# Reshaping a minibinder against a colicin immunity protein

The starting design was a helical minibinder of 77 residues, modelled against a colicin immunity protein from Gammaproteobacteria.

Target sequence: MSIDKLRVYTNPNEFFTLGGSVIMKLTPQAAIGVCEIATNKNLVISRIEGFIWHCNTGKFEARLDAIWDGLVNPGNDLEKVEKNNKEAIENIKEDEKNGHNVFIITIAKKR

Starting binder sequence: PSKKEMAEKAMESANEVARKNPDPSLSADQVKEIFAALGDPELGNKLAEEAYALVKNVDPSFEILYLLRNQILKVLQ

Modelled complex:
């Protein structure tokens, strides 16, 4: 089963079962869930990109300031991973307050 | 204008073109219009050519906007 590029996903578990890094569009709550699950899996959130979907027109809007870059290679430091991924969650919440309702998440590749 | 101001102008143009366009795909002229908003014809033409090559066969409007945004970010690099 492959990722449906027209769909905004609400279930964060599907991000991991379908390999959603870079590709999967997520609701704000699903994106937060991905960050939480990533921490439990010792996976690092390296980038979050927010977008605005206008449900009344069916059009997307992008902005240059809704990109958050996290760590890319913290090694096996679980505390750095947890801190990084908590900061990712705070970024999602802040962007949601500014109208961003669709998110793309990148998981750092392991070495 | 600063590179940040140039990039913001192109991003505003991309959002406006996408908003006004009933067709999910963009023409080469529409992509040129987006990058003309940078205010630097040489850089704008180069980025527009690269951007159109990426988006010309892409159907979903989100993916087009995503690719355009990434191309615009090169202005800041």
């Amino acid at each position: 089963m492959s990722i449906d590029k027209l769909r905004v996903y609400t279930n964060p578990n599907e991000f991991f079962t379908l390999g959603g890094s870079v590709i999967m569009k997520l609701t704000p709550q699903a994106a937060i869930g991905v960050c939480e699950i990533a921490t439990n899996k010792n996976l690092v959130i390296s980038r979050i990109e927010g977008f605005i979907w206008h449900c009344n027109t069916g059009k997307f809007e992008a902005r240059l300031d809704a990109i958050w870059d996290g760590l890319v290679n913290p090694g096996n430091d679980l505390e750095k991973v947890e801190k990084n991924n908590k900061e990712a969650i705070e970024n999602i919440k802040e962007d949601e307050k500014n109208g961003h309702n669709v998110f793309i998440i990148t998981i750092a590749k392991k070495r | 204008p600063s590179k940040k101001e140039m990039a913001e102008k192109a991003m505003e143009s991309a959002n406006e073109v996408a908003r006004k366009n009933p067709d999910p795909s963009l023409s080469a002229d529409q992509v040129k219009e987006i990058f003309a908003a940078l205010g630097d014809p040489e850089l704008g033409n180069k980025l527009a050519e690269e951007a159109y090559a990426l988006v010309k066969n892409v159907d979903p409007s989100f993916e087009i906007l995503y690719l355009l945004r990434n191309q615009i970010l090169k202005v800041l690099q």

The binder sat on the target mainly through its first and fourth helices. From helix 1, Glu8 and Met11 rested against target Leu64, while Asn15 lay along target Glu61 and hydrogen-bonded to the backbone of target Ala62. In the loops, binder Asn21 made a backbone hydrogen bond to target Lys59, and binder Pro60 touched target Leu6.

From helix 4, Phe62 nestled among target Lys25, Phe51, Phe60 and Ile104, and Leu65 covered target Phe60, Glu61 and Ala62. Binder Tyr66 and Arg69 both reached target Glu49, by a hydrogen bond and a salt bridge respectively, and binder Ile72 and Leu73 leaned on target Leu64.

All structures and changes in binding described here were computed, not measured. Each candidate was built on the running best and compared with it.

## 1. R69F

With R69F, predicted binding fell sharply. Binder Arg69, in helix 4, had paired its charge with target Glu49 and laid its long side chain against target Ala62, Leu64 and Ile67. The phenylalanine version could not be placed on the target with confidence, so its contacts were unknown. A rigid, uncharged ring probably could not replace a flexible chain with a polar tip. The starting design remained the running best.

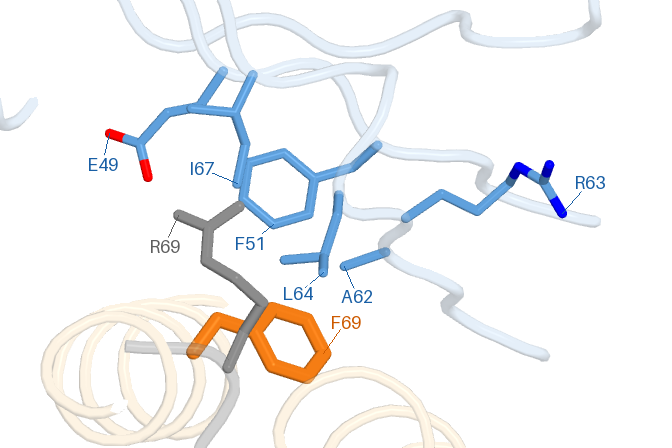
R69F near target Glu49, Phe51, Ala62, Leu64 and Ile67, with the old side chain in gray, the new one in orange and target residues in blue. Each close-up shows one of several predicted models, with close polar atoms joined by dashes; the discussion ignores those that don't recur across predictions.

## 2. L65N

The L65N candidate gave a large loss in predicted affinity. Leucine in binder helix 4 had covered target Phe60, Glu61 and Ala62. Asparagine traded that packing for a hydrogen bond to the backbone of target Phe60, and binder Arg19 gained a salt bridge to target Glu61. These polar links apparently did not repay the loss of a fitted hydrophobic side chain, and the swap was dropped.

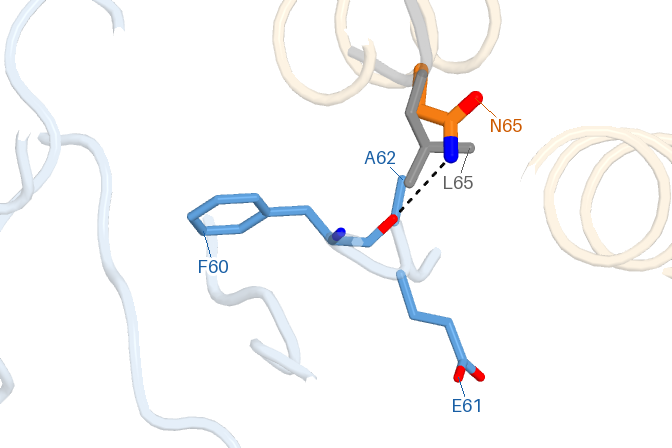
L65N beside target Phe60, Glu61 and Ala62.

## 3. N70H

The predicted effect of N70H on binding was favorable. Asn70, in binder helix 4, had only grazed target Glu49, whereas histidine hydrogen-bonded to it. Next door, binder Arg69 gained hydrogen bonds to the backbone of target Gly50 and Arg63.

Binder Tyr66 gave up its own hydrogen bond to target Glu49, and binder Leu65 lost touch with target Ala62. The benefit may therefore have come from the rearranged polar network as a whole. N70H was carried forward in the new running best.

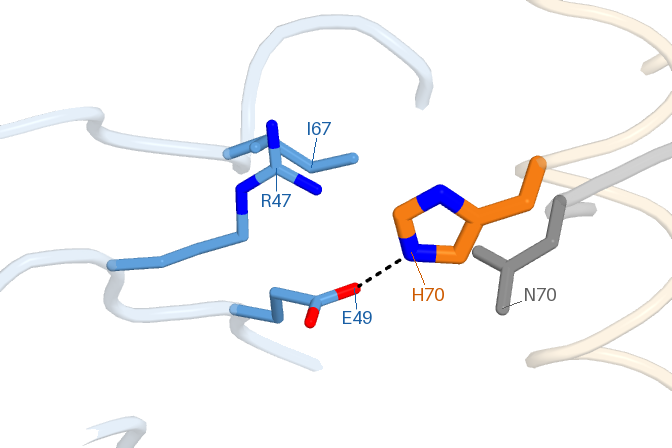
N70H beside target Arg47, Glu49 and Ile67.

## 4. P60V

P60V was flagged as a predicted affinity gain. Proline, in the binder loop before helix 4, had rested on target Leu6, which valine scarcely reached. Elsewhere, binder Leu65 recovered its contact with target Ala62, while binder Tyr66 lost one with target Ile104. These shifts did not clearly explain the gain, although removing proline's backbone constraint may have let the helix settle differently. The running best now carried N70H and P60V.

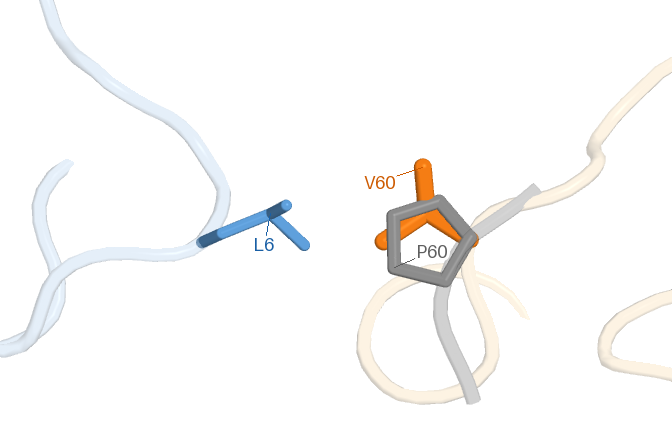
P60V next to target Leu6.

## 5. A53E

Predicted binding stayed about where it was with A53E. Neither alanine nor glutamate at this position in binder helix 3 kept any lasting contact with the target. The added charge presumably had no partner to attract or repel, and the swap was not kept.

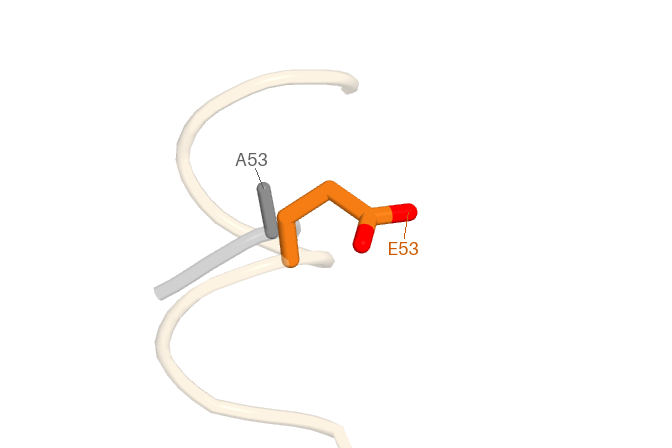
A53E, with no target residue close enough to be drawn.

## 6. N21Q+E63Y

For N21Q+E63Y, the prediction was a steep loss of affinity. At binder loop position 21, glutamine preserved the backbone hydrogen bond to target Lys59. In helix 4, binder Glu63 had formed a salt bridge with target Lys5. Tyrosine still lay against that lysine and hydrogen-bonded to the backbone of target Ile23, but could not pair charges.

Other contacts appeared, including a salt bridge from binder Asp59 to target Lys25. Losing the charge pair with target Lys5 was a plausible cause of the decline, but neither swap was tested alone. Both were discarded.

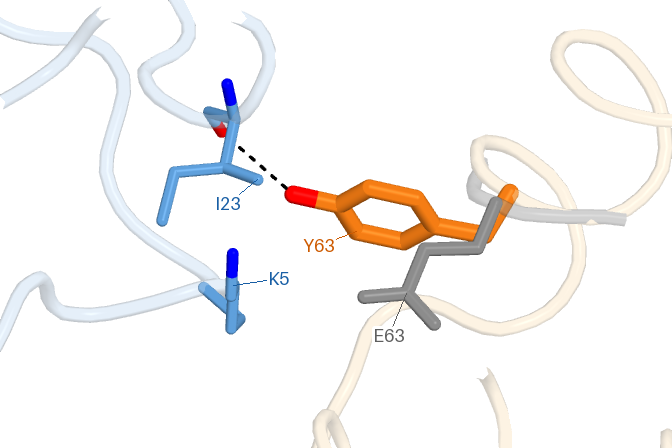
E63Y beside target Lys5 and Ile23.

## 7. L65P

L65P had a strongly unfavorable effect on computed binding. Of the target residues that binder Leu65 had covered, proline kept Phe60 and let go of Glu61 and Ala62. The salt bridge from binder Glu63 to target Lys5 also disappeared. Proline is short and lacks the backbone hydrogen used in helical bonding, so it may have both thinned the packing and disturbed helix 4. Leucine stayed.

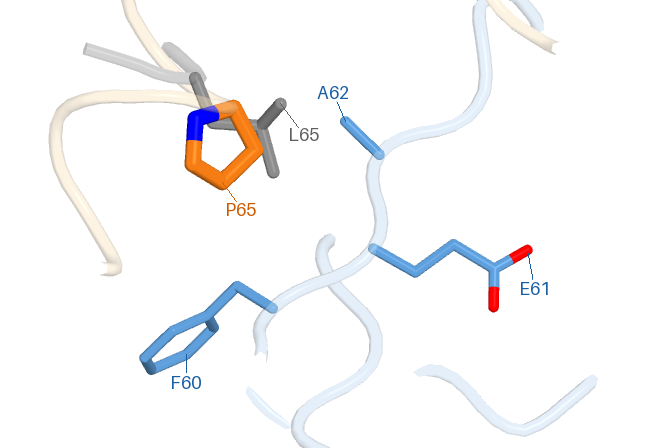
L65P against target Phe60, Glu61 and Ala62.

## 8. D29E

D29E was flagged as making little difference to predicted affinity. The swap lengthened an acidic side chain in binder helix 2 without changing its charge, and neither version steadily engaged the target. The running best was unchanged.

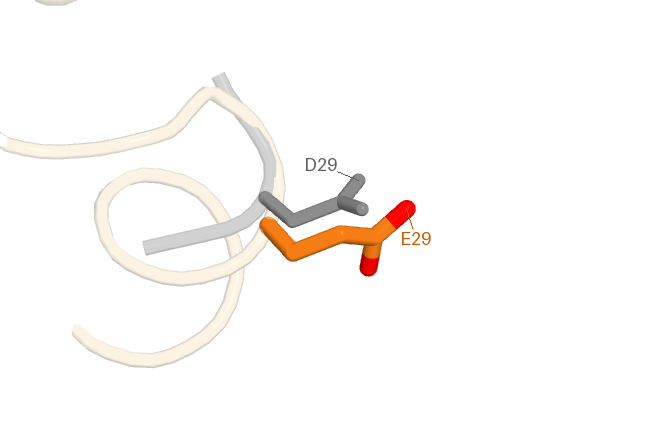
D29E, with no target residue near enough to appear.

## 9. R69I

Modelled binding dropped steeply with R69I. In the running best, binder Arg69 hydrogen-bonded to the backbone of target Gly50 and Arg63 while lying against target Phe51, Ala62, Leu64 and Ile67. As with phenylalanine, no reliable bound arrangement emerged for isoleucine. Neither hydrophobic replacement could donate side-chain hydrogen bonds, suggesting that this site needed arginine's polar tip as well as its reach. Arginine was retained.

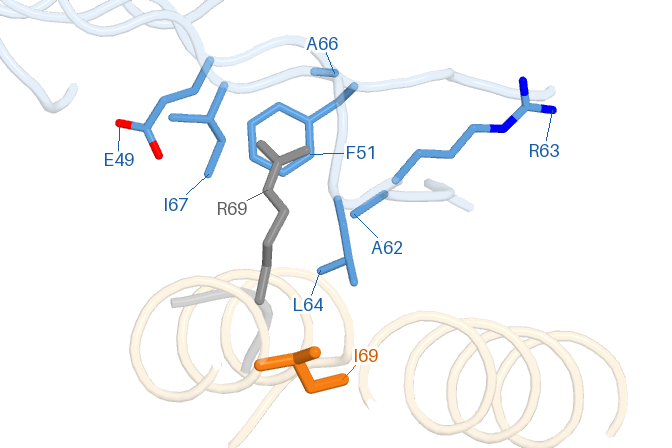
R69I laid onto the earlier design's pose, near target Glu49, Phe51, Ala62, Arg63, Leu64 and Ile67.

## 10. R19E+L65H

The R19E+L65H candidate showed a large predicted affinity loss. Position 19 in binder helix 1 only brushed target Lys59, before and after its charge was reversed. Histidine at binder position 65 kept leucine's contacts with target Phe60, Glu61 and Ala62 and added a hydrogen bond to the Phe60 backbone. Binder Glu63, however, lost its salt bridge to target Lys5.

A polar ring may have suited this patch less well than leucine despite touching the same residues, though the blame could not be divided between the swaps. Neither was kept.

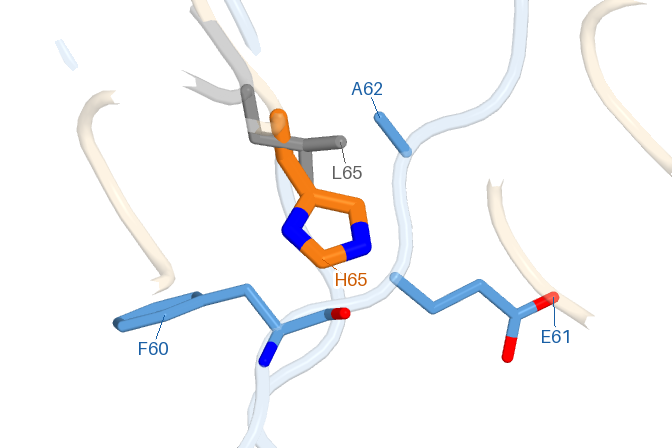
L65H against target Phe60, Glu61 and Ala62.

## 11. N15S

The computed effect of N15S on binding was markedly unfavorable. Like the asparagine it replaced in binder helix 1, serine lay against target Glu61 and hydrogen-bonded to the backbone of target Ala62. The contacts thus left the loss unexplained. The shorter side chain may have made the same interactions with poorer geometry. Asn15 stayed in the running best.

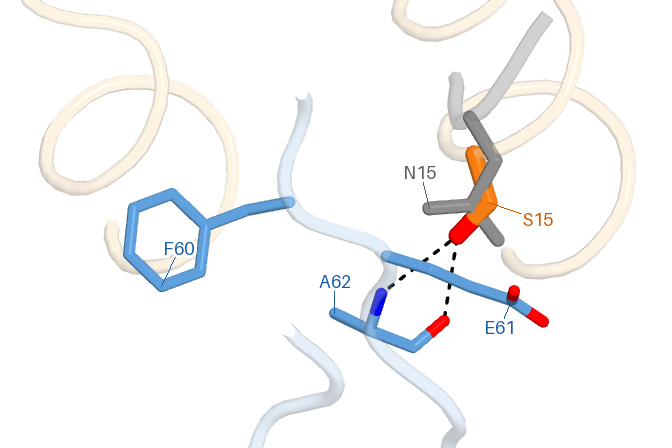
N15S beside target Phe60, Glu61 and Ala62.

## 12. A18D

A18D was flagged as roughly neutral for predicted affinity. Binder Ala18, at the end of helix 1, had made only glancing contact with target Lys59. The aspartate version formed a backbone hydrogen bond with that lysine, but no salt bridge. Placing opposite charges near each other brought no evident benefit here, and the swap was set aside.

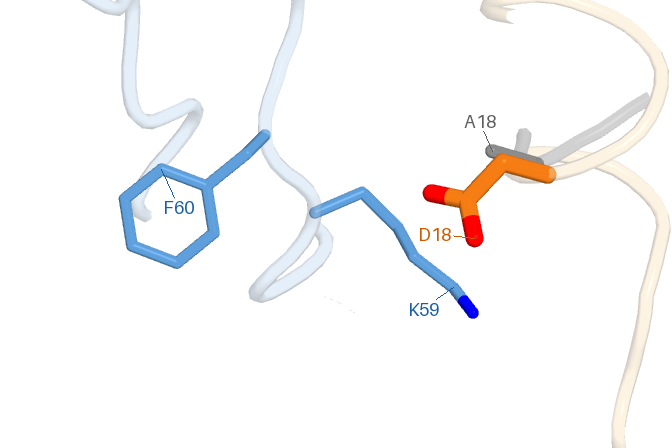
A18D near target Lys59 and Phe60.

## 13. F62I+Y66I

Predicted binding went down with F62I+Y66I. Both swaps replaced aromatic rings in binder helix 4 with a smaller, branched side chain. Binder Ile62 still met target Lys25, Phe51 and Phe60 but no longer reached target Ile104. Binder Ile66 kept tyrosine's contacts with target Glu49 and Phe51.

Elsewhere, binder Arg69 formed a salt bridge with target Glu49, and binder Leu73 came away from target Ile67. The rings probably filled this largely hydrophobic surface better, although their separate contributions were unknown. Both rings were retained.

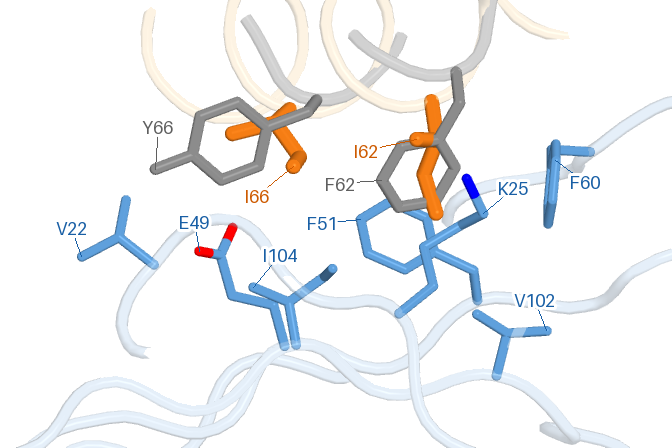
F62I+Y66I among target Lys25, Glu49, Phe51, Phe60, Val102 and Ile104.

## 14. A18M+S61D

The A18M+S61D candidate brought a gain in predicted affinity. Methionine in binder helix 1 only skimmed target Lys59, as alanine had. At the start of helix 4, binder Ser61 had made no steady target contact, while aspartate came lightly against target Gly58 and Phe60. Binder Phe62 also extended its packing to target Val102.

Aspartate often stabilizes the first turn of a helix and might have helped seat that phenylalanine, but neither swap could be credited alone. Both joined the running best.

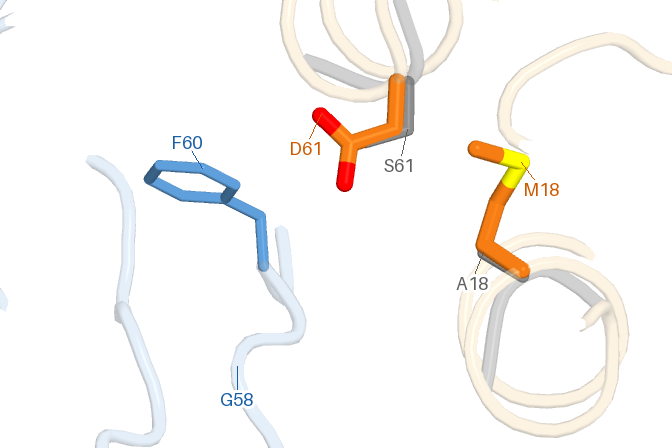
A18M+S61D, with target Gly58 and Phe60 drawn.

## 15. L65R+I72F

L65R+I72F was strongly unfavorable for predicted binding. In helix 4, binder Arg65 hydrogen-bonded to the backbone of target Phe60 and still lay on target Phe60 and Glu61, but lost Ala62. Binder Phe72 hardly met target Leu64, against which isoleucine had packed.

Binder Met18 and Asp61 gained hydrogen bonds, yet binder Glu8 left target Leu64 and binder Phe62 left target Val102. As with L65N, extra polar contacts apparently failed to offset lost packing, though either swap could have been responsible. The pair was rejected.

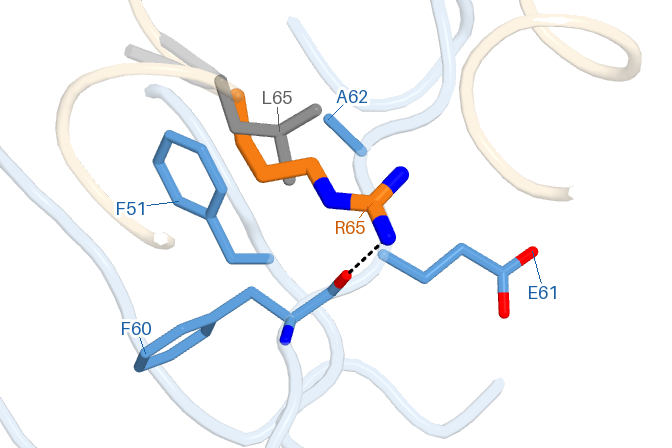
L65R near target Phe51, Phe60, Glu61 and Ala62.

## 16. H70W

The flag on H70W was for essentially unchanged predicted affinity. Tryptophan in binder helix 4 preserved histidine's hydrogen bond to target Glu49 and added packing against target Arg47, Glu49 and Ile67. Meanwhile, binder Phe62 lost contact with target Val102. These changes may have cancelled, or the shared hydrogen bond may have mattered more than ring size. Histidine stayed.

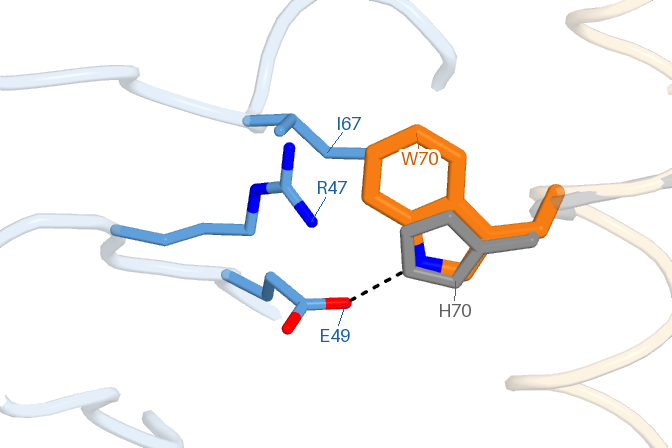
H70W beside target Arg47, Glu49 and Ile67.

## The overall best and what the target asked of it

The best design was candidate 14, carrying A18M+P60V+S61D+N70H. Its predicted binding was far better than that of the starting design, and its interface was modelled with confidence.

Final binder sequence: PSKKEMAEKAMESANEVMRKNPDPSLSADQVKEIFAALGDPELGNKLAEEAYALVKNVDVDFEILYLLRHQILKVLQ

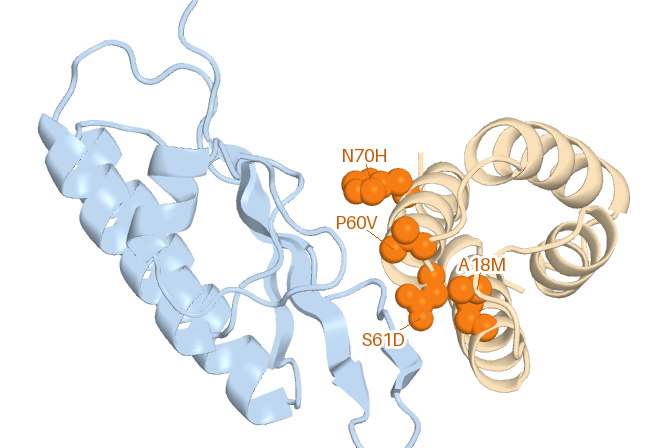
The whole final complex, with the target in pale blue, the binder in pale orange and the side chains that differ from the start as orange spheres.

The predictions favored an interface carried by binder helix 4, with support from helix 1. At binder position 69 they favored arginine, able to pack near target Leu64 and Ile67 while bonding to the target backbone. At position 65 they favored leucine over target Phe60, Glu61 and Ala62, and at position 15, asparagine beside the same stretch. Binder position 70 did best with a ring that could donate a hydrogen bond to target Glu49, either histidine or tryptophan.

Valine was preferred to proline at binder position 60. Evidence from paired swaps, which was less certain, supported the binder's aromatic Phe62 and Tyr66 around target Phe51, its Glu63 opposite target Lys5, and its Met18 and Asp61 together. Binder Met11, Ile72 and Leu73 supplied hydrophobic cover for target Leu64.

The predictions argued against hydrophobic replacements for binder Arg69, polar residues or proline in place of Leu65, and shortening Asn15 to serine. Swaps away from the interface offered little, and the models gave no reason to trade well-fitted packing for an extra hydrogen bond.